# Walking a Minibinder Across a SnoaL-like Domain Protein

The target is a SnoaL-like domain protein from Paracoccaceae.

Target sequence: MTTEEIAKKLCEHCRNHTEAQGLEELYAETAESIEAMSPEGQSPISKGRAAIQAKHDWWSEAMEVHSFDLEGPFVHDNQFAVVFDIDCTDKASGQRWHAKEVGLYVVSEGKIVKESFFMAPMG

Starting binder, the first incumbent: MLSEEELIEIVEELLEEVVEAEDPELEFYDENDDGSTYVLIYEDSNGNRYLVVVYIRDDSPTIIIFGLSDPKTFEEFDLE

The structures and every stated effect on binding come from computer prediction, not from a laboratory measurement.

## Round 1: N32K and R49L

Predicted binding strength for the N32K, R49L variant was lower than for the incumbent, which stayed in place. In the incumbent, N32, in a binder loop, packed against the target's F118, while R49, on strand 3, formed a salt bridge with the target's E71. K32 reached further, touching I34, S116 and F118 and hydrogen-bonding to the backbone of F117. L49 made no steady contact. Leucine has no charge to pair with E71, which may be why the gains at 32 were not enough.

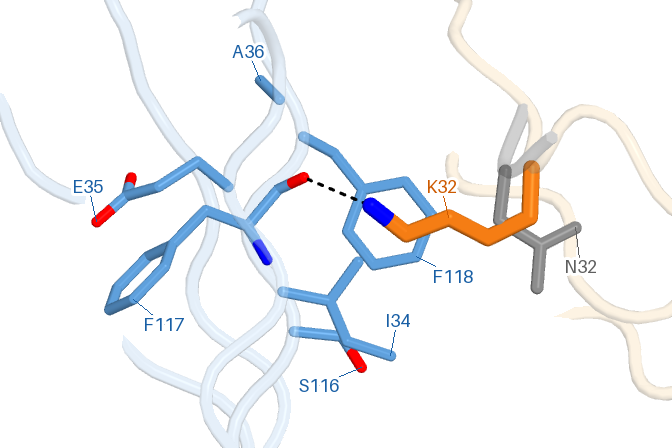
The N32K edit beside target residues I34, S116, F117 and F118, with the old side chain in gray, the new one in orange and the target's residues in blue. In every panel, a dashed line is a polar contact in that particular model; the text goes by what most predictions agree on, which may be fewer bonds.

## Round 2: F28Y and Y55L

All told, the F28Y, Y55L variant was predicted to bind the target far more weakly, so the incumbent stayed. F28, on strand 1, had packed against the target's K100, V102, F118, M119 and A120. Y28 gained hydrogen bonds to the backbone of F118 and M119 but lost K100 and V102. On strand 3, Y55 had packed against and hydrogen-bonded to the target's Q79; L55 only grazed it. The binder's D30 also lost its hydrogen bond to the backbone of M119. Leucine's side chain cannot hydrogen-bond, which probably contributed.

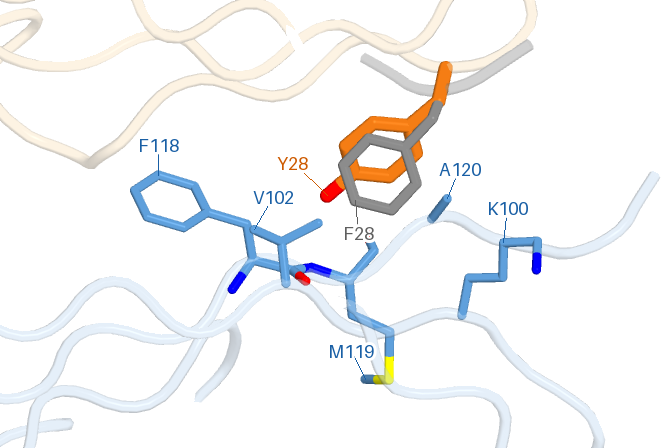
The F28Y edit among target residues K100, V102, F118, M119 and A120.

## Round 3: F28W and D30W

Against the target, the F28W, D30W form was predicted to perform far worse than the incumbent, which was kept. Both positions lie on strand 1. F28 covered the patch from K100 to A120 described above, and D30 packed on the target's F118 and M119, with a hydrogen bond to the backbone of M119. The model gave no reliable placement for the variant, so its contacts cannot be read. Tryptophan is larger than either original residue, and crowding is one possible reason.

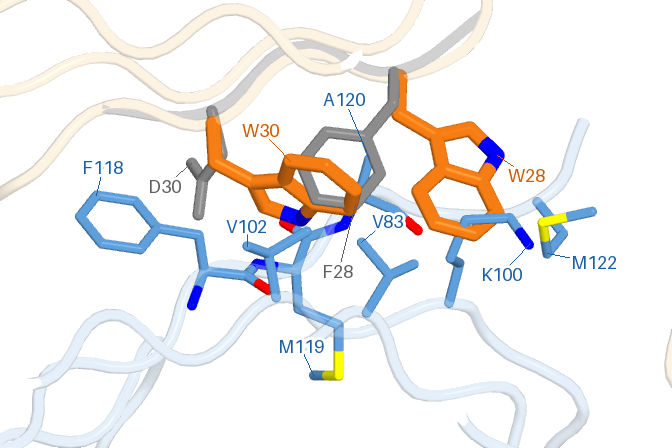
The F28W and D30W variant laid onto the earlier design's pose, near target residues K100, V102, F118 and M119.

## Round 4: V53I, Y55R and D70G

Predicted binding strength for the V53I, Y55R, D70G variant was about level with the incumbent's, and the incumbent was retained. On strand 3, V53 packed on the target's L104, and I53 did the same. R55 kept the hydrogen bond to the target's Q79 but not the packing. D70, in a loop, had no steady target contact, and neither did G70. Isoleucine is greasy like valine, and arginine is polar enough to keep the bond to Q79, which may explain the small effect.

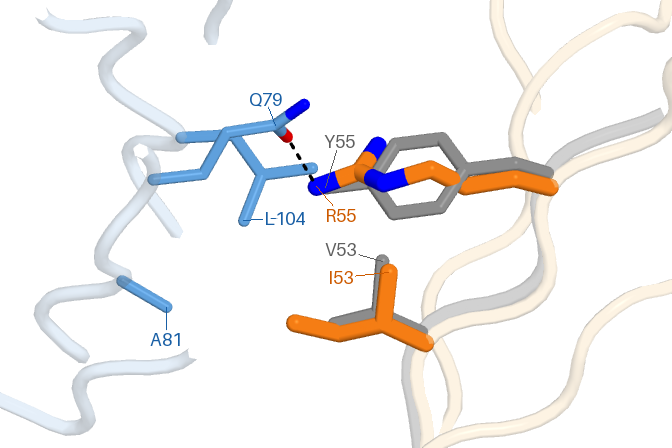
The Y55R and V53I edits beside target residues Q79, A81 and L104.

## Round 5: F28I, G67M and E76Y

All told, the F28I, G67M, E76Y variant was predicted to bind the target far more weakly, and the incumbent held. I28 kept K100 and A120 but lost V102, F118 and M119. On strand 4, G67 had only brushed the target's F74, and M67 did no more. On strand 5, E76 had hydrogen-bonded to the target's H76 while sitting near D77, a like charge; Y76 packed on H76 instead. Isoleucine is smaller than phenylalanine and has no ring, so thinner coverage at 28 is a likely factor, though three edits came together.

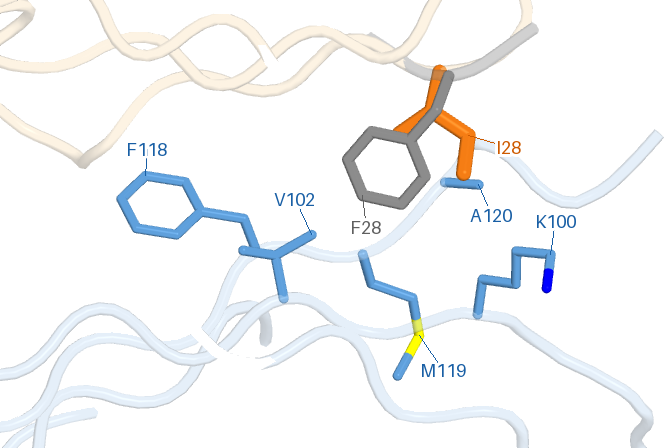
The F28I edit among target residues K100, V102, F118, M119 and A120.

## Round 6: V39Y and F66V

Against the target, the V39Y, F66V form was predicted to perform far worse than the incumbent, which remained. V39, on strand 2, had packed on the target's V102, L104 and F118. F66, on strand 4, had covered the target's F74, V75 and H76. No dependable pose emerged for the variant. One edit added bulk and the other removed it, so either could have upset the fit, and the contacts cannot say which.

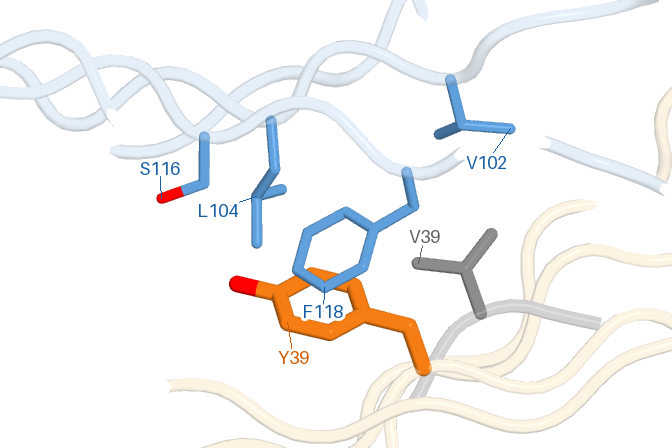
The V39Y edit near target residues V102, L104, S116 and F118.

## Round 7: F28I, L51M and P71I

Predicted binding strength for the F28I, L51M, P71I variant was far lower than for the incumbent, which stayed. Besides F28 and its wide patch, the edits touched L51, on strand 3, which had packed on the target's F74 and V83, and P71, a loop residue only just meeting F74. The predicted placement was again too uncertain to interpret. Losing the ring at 28 may have mattered here as well, but nothing in this round isolates it.

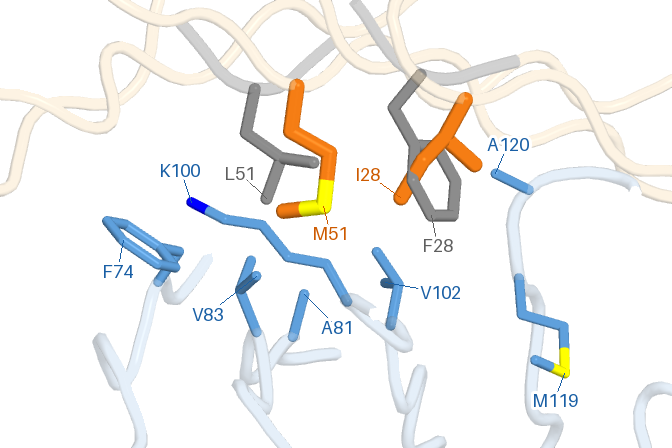
The F28I and L51M edits near target residues F74, V83, K100, V102 and M119.

## Round 8: Y29F, L68M and F74Y

All told, the Y29F, L68M, F74Y variant was predicted to bind the target more strongly, and it became the new incumbent, carrying all three edits forward. On strand 1, Y29 had merely skimmed the target's A120; F29 skimmed A120 and P121. In a loop, L68 had packed on the target's F74, and M68 covered V83 too. On strand 5, Y74 kept the packing on the target's H76 that the binder's F74 had made. Methionine's longer, flexible chain may account for the added reach, but the gain belongs to the three edits jointly.

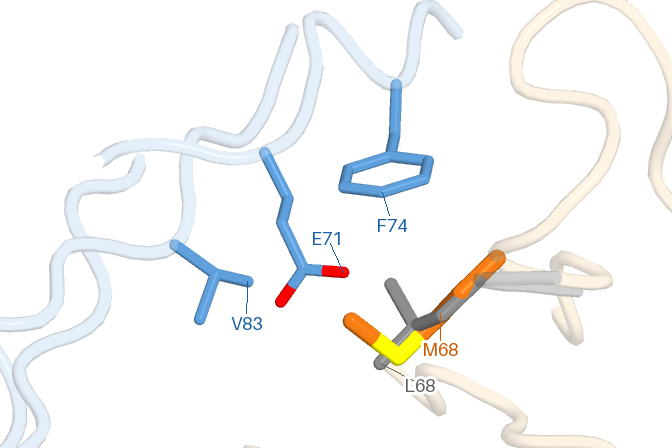
The L68M edit beside target residues E71, F74 and V83.

## Round 9: F28Q and F66L

Against the target, the F28Q, F66L form was predicted to perform far worse than the incumbent, which was kept. The whole binder shifted. Q28 lost its former patch and came only marginally near V75, while L66 left the target's F74 and V75 for V102 and F118. The binder's T37 lost F118, and its I41 and L51 both lost V83. Glutamine is polar, so it probably suited the greasy surface under position 28 poorly.

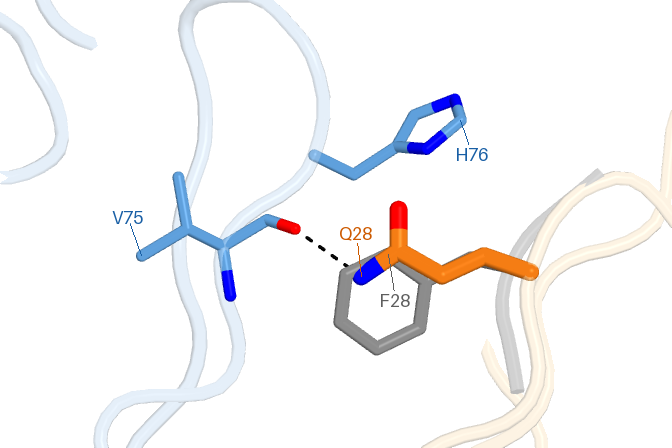
The F28Q edit near target residues V75 and H76, with the old binder laid onto the new pose.

## Round 10: F28M, L51K and P71I

Predicted binding strength for the F28M, L51K, P71I variant was far lower than for the incumbent, which stayed. F28 held its usual patch, L51 packed on the target's F74 and V83, and P71 packed on F74. The model could not place the variant with confidence. Lysine would bring a charge to the greasy spot that L51 occupied, a plausible penalty, but the three edits cannot be separated.

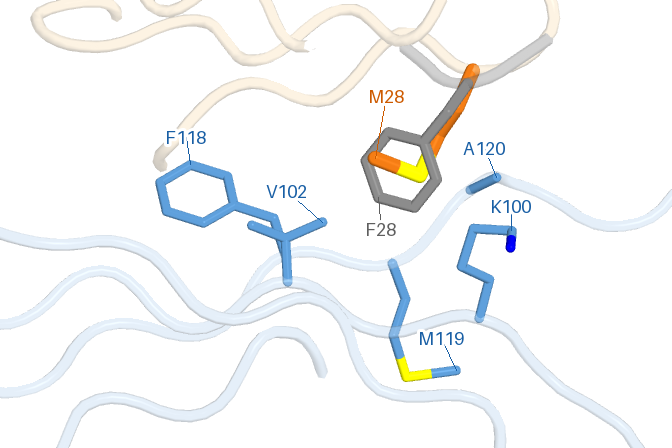
The F28M edit laid onto the earlier design's pose, near target residues K100, V102, F118, M119 and A120.

## Round 11: N32H, I41R and M68P

All told, the N32H, I41R, M68P variant was predicted to bind the target more weakly, leaving the incumbent in place. H32 kept F118 and added I34. On strand 2, I41 had packed on the target's V83; R41 kept that and gained a salt bridge with E71. P68, however, lost both F74 and V83, and the binder's F28 lost K100. Proline is shorter and stiffer than methionine, so the lost loop contact may have outweighed the new salt bridge.

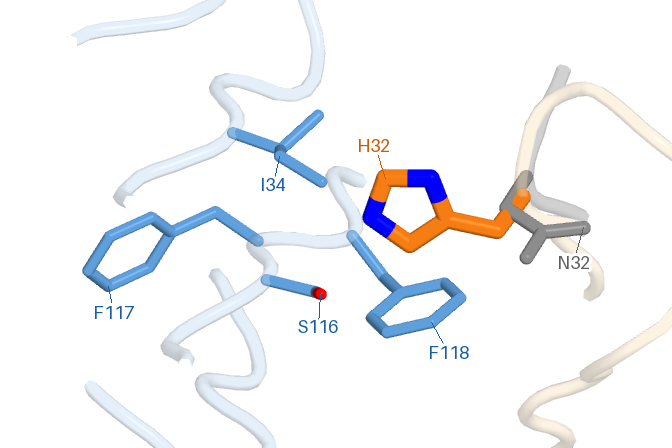
The N32H edit beside target residues I34, S116, F117 and F118.

## Round 12: F28Q and F29D

Against the target, the F28Q, F29D form was predicted to perform far worse than the incumbent, which remained. The pose shifted again. Q28 kept only a faint touch on K100, and D29 had no steady contact where F29 had skimmed A120 and P121. Elsewhere, the binder's I41 lost V83 and its Y74 lost H76. Both edits replaced aromatic rings with polar groups, which probably weakened the hold of strand 1.

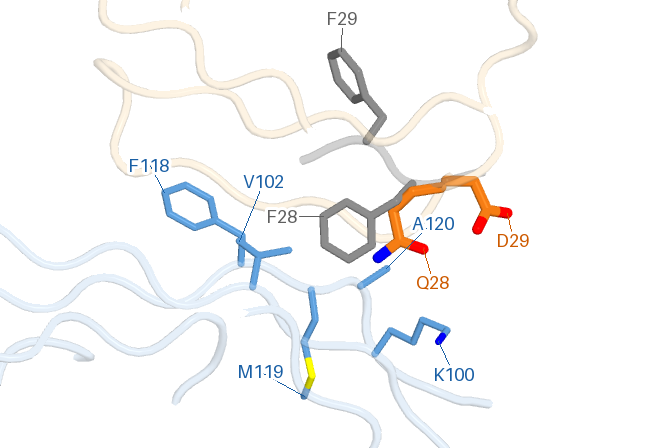
The F28Q and F29D edits near target residues K100, V102, F118, M119 and A120.

## Round 13: D30W and N32E

Predicted binding strength for the D30W, N32E variant was far lower than for the incumbent, which was retained. W30 packed on the target's A36, F118, M119 and P121, more residues than D30 had touched, but the hydrogen bond to the backbone of M119 was gone. E32 still packed on F118, and the binder's Y55 lost its packing on Q79. The missing hydrogen bond may have cost more than the extra packing returned.

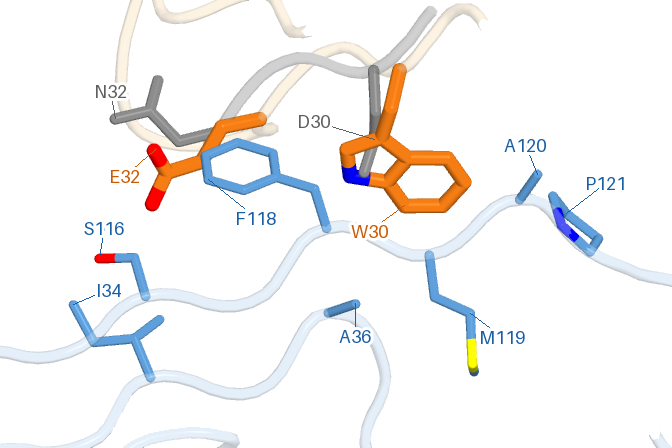
The D30W and N32E edits among target residues A36, F118, M119 and P121.

## Round 14: L51W and K72H

All told, the L51W, K72H variant was predicted to bind the target far more weakly, and the incumbent stayed. L51 had packed on the target's F74 and V83, while K72, in a loop, sat near the target's K8, a like charge. The variant had no trustworthy pose. Tryptophan's size may have been too much for the space at 51, but there are no contacts to confirm it.

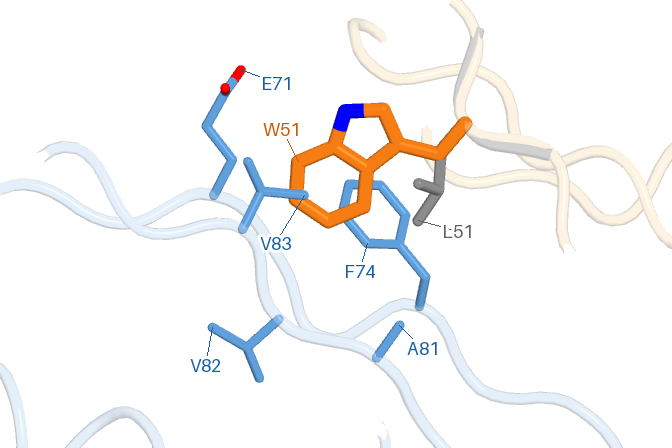
The L51W edit laid onto the earlier design's pose, near target residues E71, F74 and V83.

## Round 15: F28Y and I64E

Against the target, the F28Y, I64E form was predicted to perform worse than the incumbent, which was kept. Y28 held K100, V102, M119 and A120 and hydrogen-bonded to the backbone of F118 and M119. On strand 4, I64 had packed on the target's H76, which E64 hardly met. The binder's Y74 gained a hydrogen bond to H76, but Y55, F66 and P71 each lost a packing contact. Charged glutamate is a poor stand-in for greasy isoleucine, a likely part of the loss.

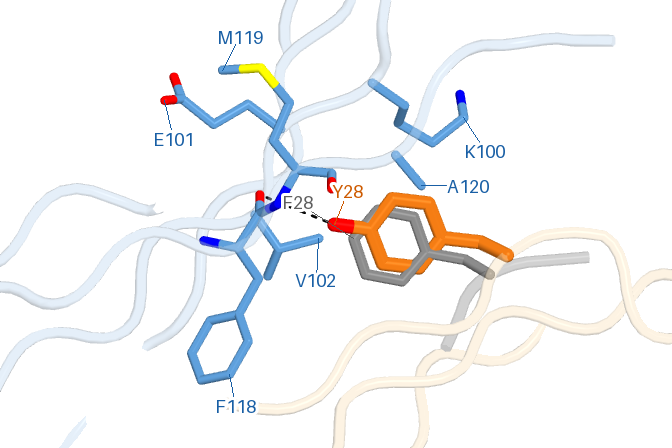
The F28Y edit among target residues K100, V102, F118, M119 and A120.

## Round 16: G35E and E76V

Predicted binding strength for the G35E, E76V variant was higher than for the incumbent, so it took over, with both edits carried forward. Position 35, in a loop, had no steady target contact before or after. E76 had packed on and hydrogen-bonded to the target's H76, close to the like-charged D77; V76 kept only the packing. The binder's Y74 now hydrogen-bonded to H76 instead of packing on it. Removing a negative charge near D77 may have helped, though the edits were not tested apart.

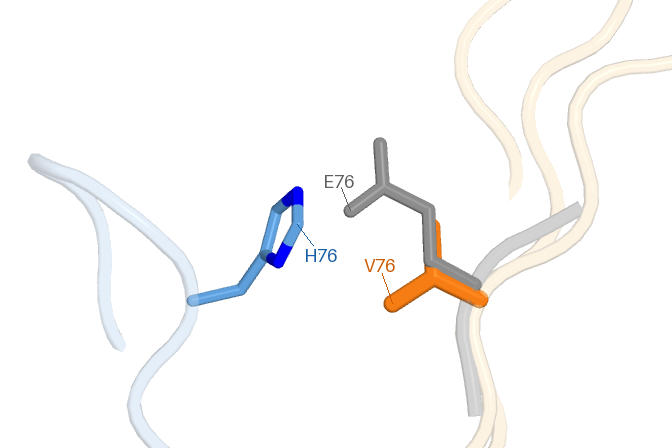
The E76V edit beside target residue H76.

## Round 17: N32K and Y55E

All told, the N32K, Y55E variant was predicted to bind the target more weakly, and the incumbent stayed. K32 packed on I34 and F118 and hydrogen-bonded to the backbone of F117. E55 kept the hydrogen bond to Q79 but lost the packing, and the binder's V39 lost L104. The contacts do not settle the cause: R55 had lost the same packing in round 4 without a clear penalty.

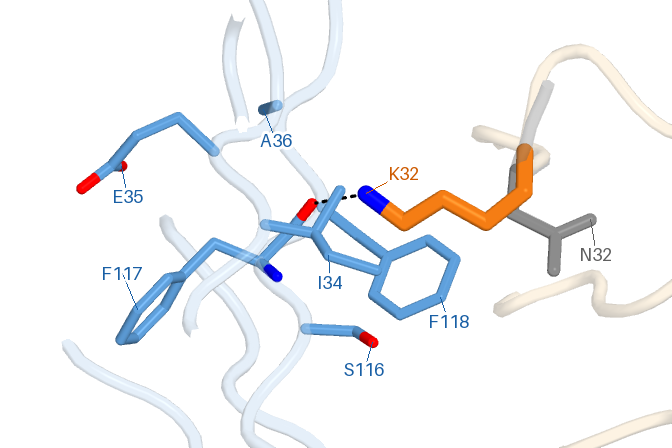
The N32K edit beside target residues I34, S116, F117 and F118.

## The final design

The overall best was the round 16 design, predicted to bind better than the start. It carries Y29F, G35E, L68M, F74Y and E76V.

Final sequence: MLSEEELIEIVEELLEEVVEAEDPELEFFDENDDESTYVLIYEDSNGNRYLVVVYIRDDSPTIIIFGMSDPKTYEVFDLE

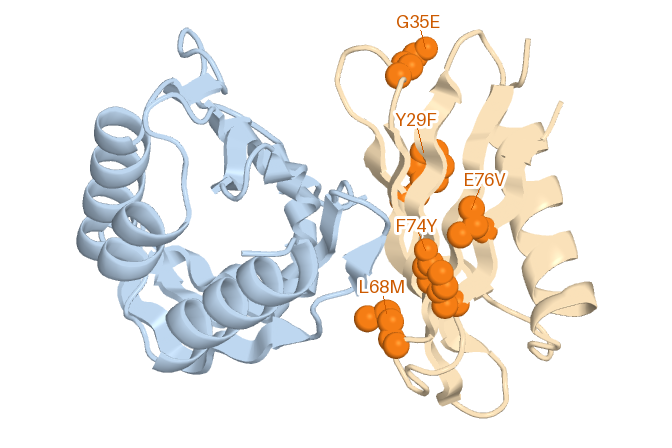
The whole final complex, with the target in pale blue, the binder in pale orange and the side chains that differ from the start as orange spheres.

## What this target wants from a binder

The predictions favor phenylalanine at binder position 28, over the target's K100, V102, F118, M119 and A120. Tyrosine, tryptophan, isoleucine, methionine and glutamine all appeared in weaker variants, though always with other edits. Nearby, they favor aspartate at 30, bonded to the backbone of M119; both variants with tryptophan there fell far behind.

Greasy side chains of the right size suit 39, 51, 64 and 66, and methionine at 68 suits the target's F74 and V83. At 49, arginine can pair with E71. Position 55 seems to want a polar group that reaches Q79: arginine was tolerated, while leucine and glutamate came in weaker company. Around H76, tyrosine at 74 and valine at 76 belong to the best design.

What to avoid, on this evidence, is polar or charged groups on the greasy patches, oversized rings in filled spaces, and negative charge near D77. Most edits were tested in groups, so these are leanings rather than rules.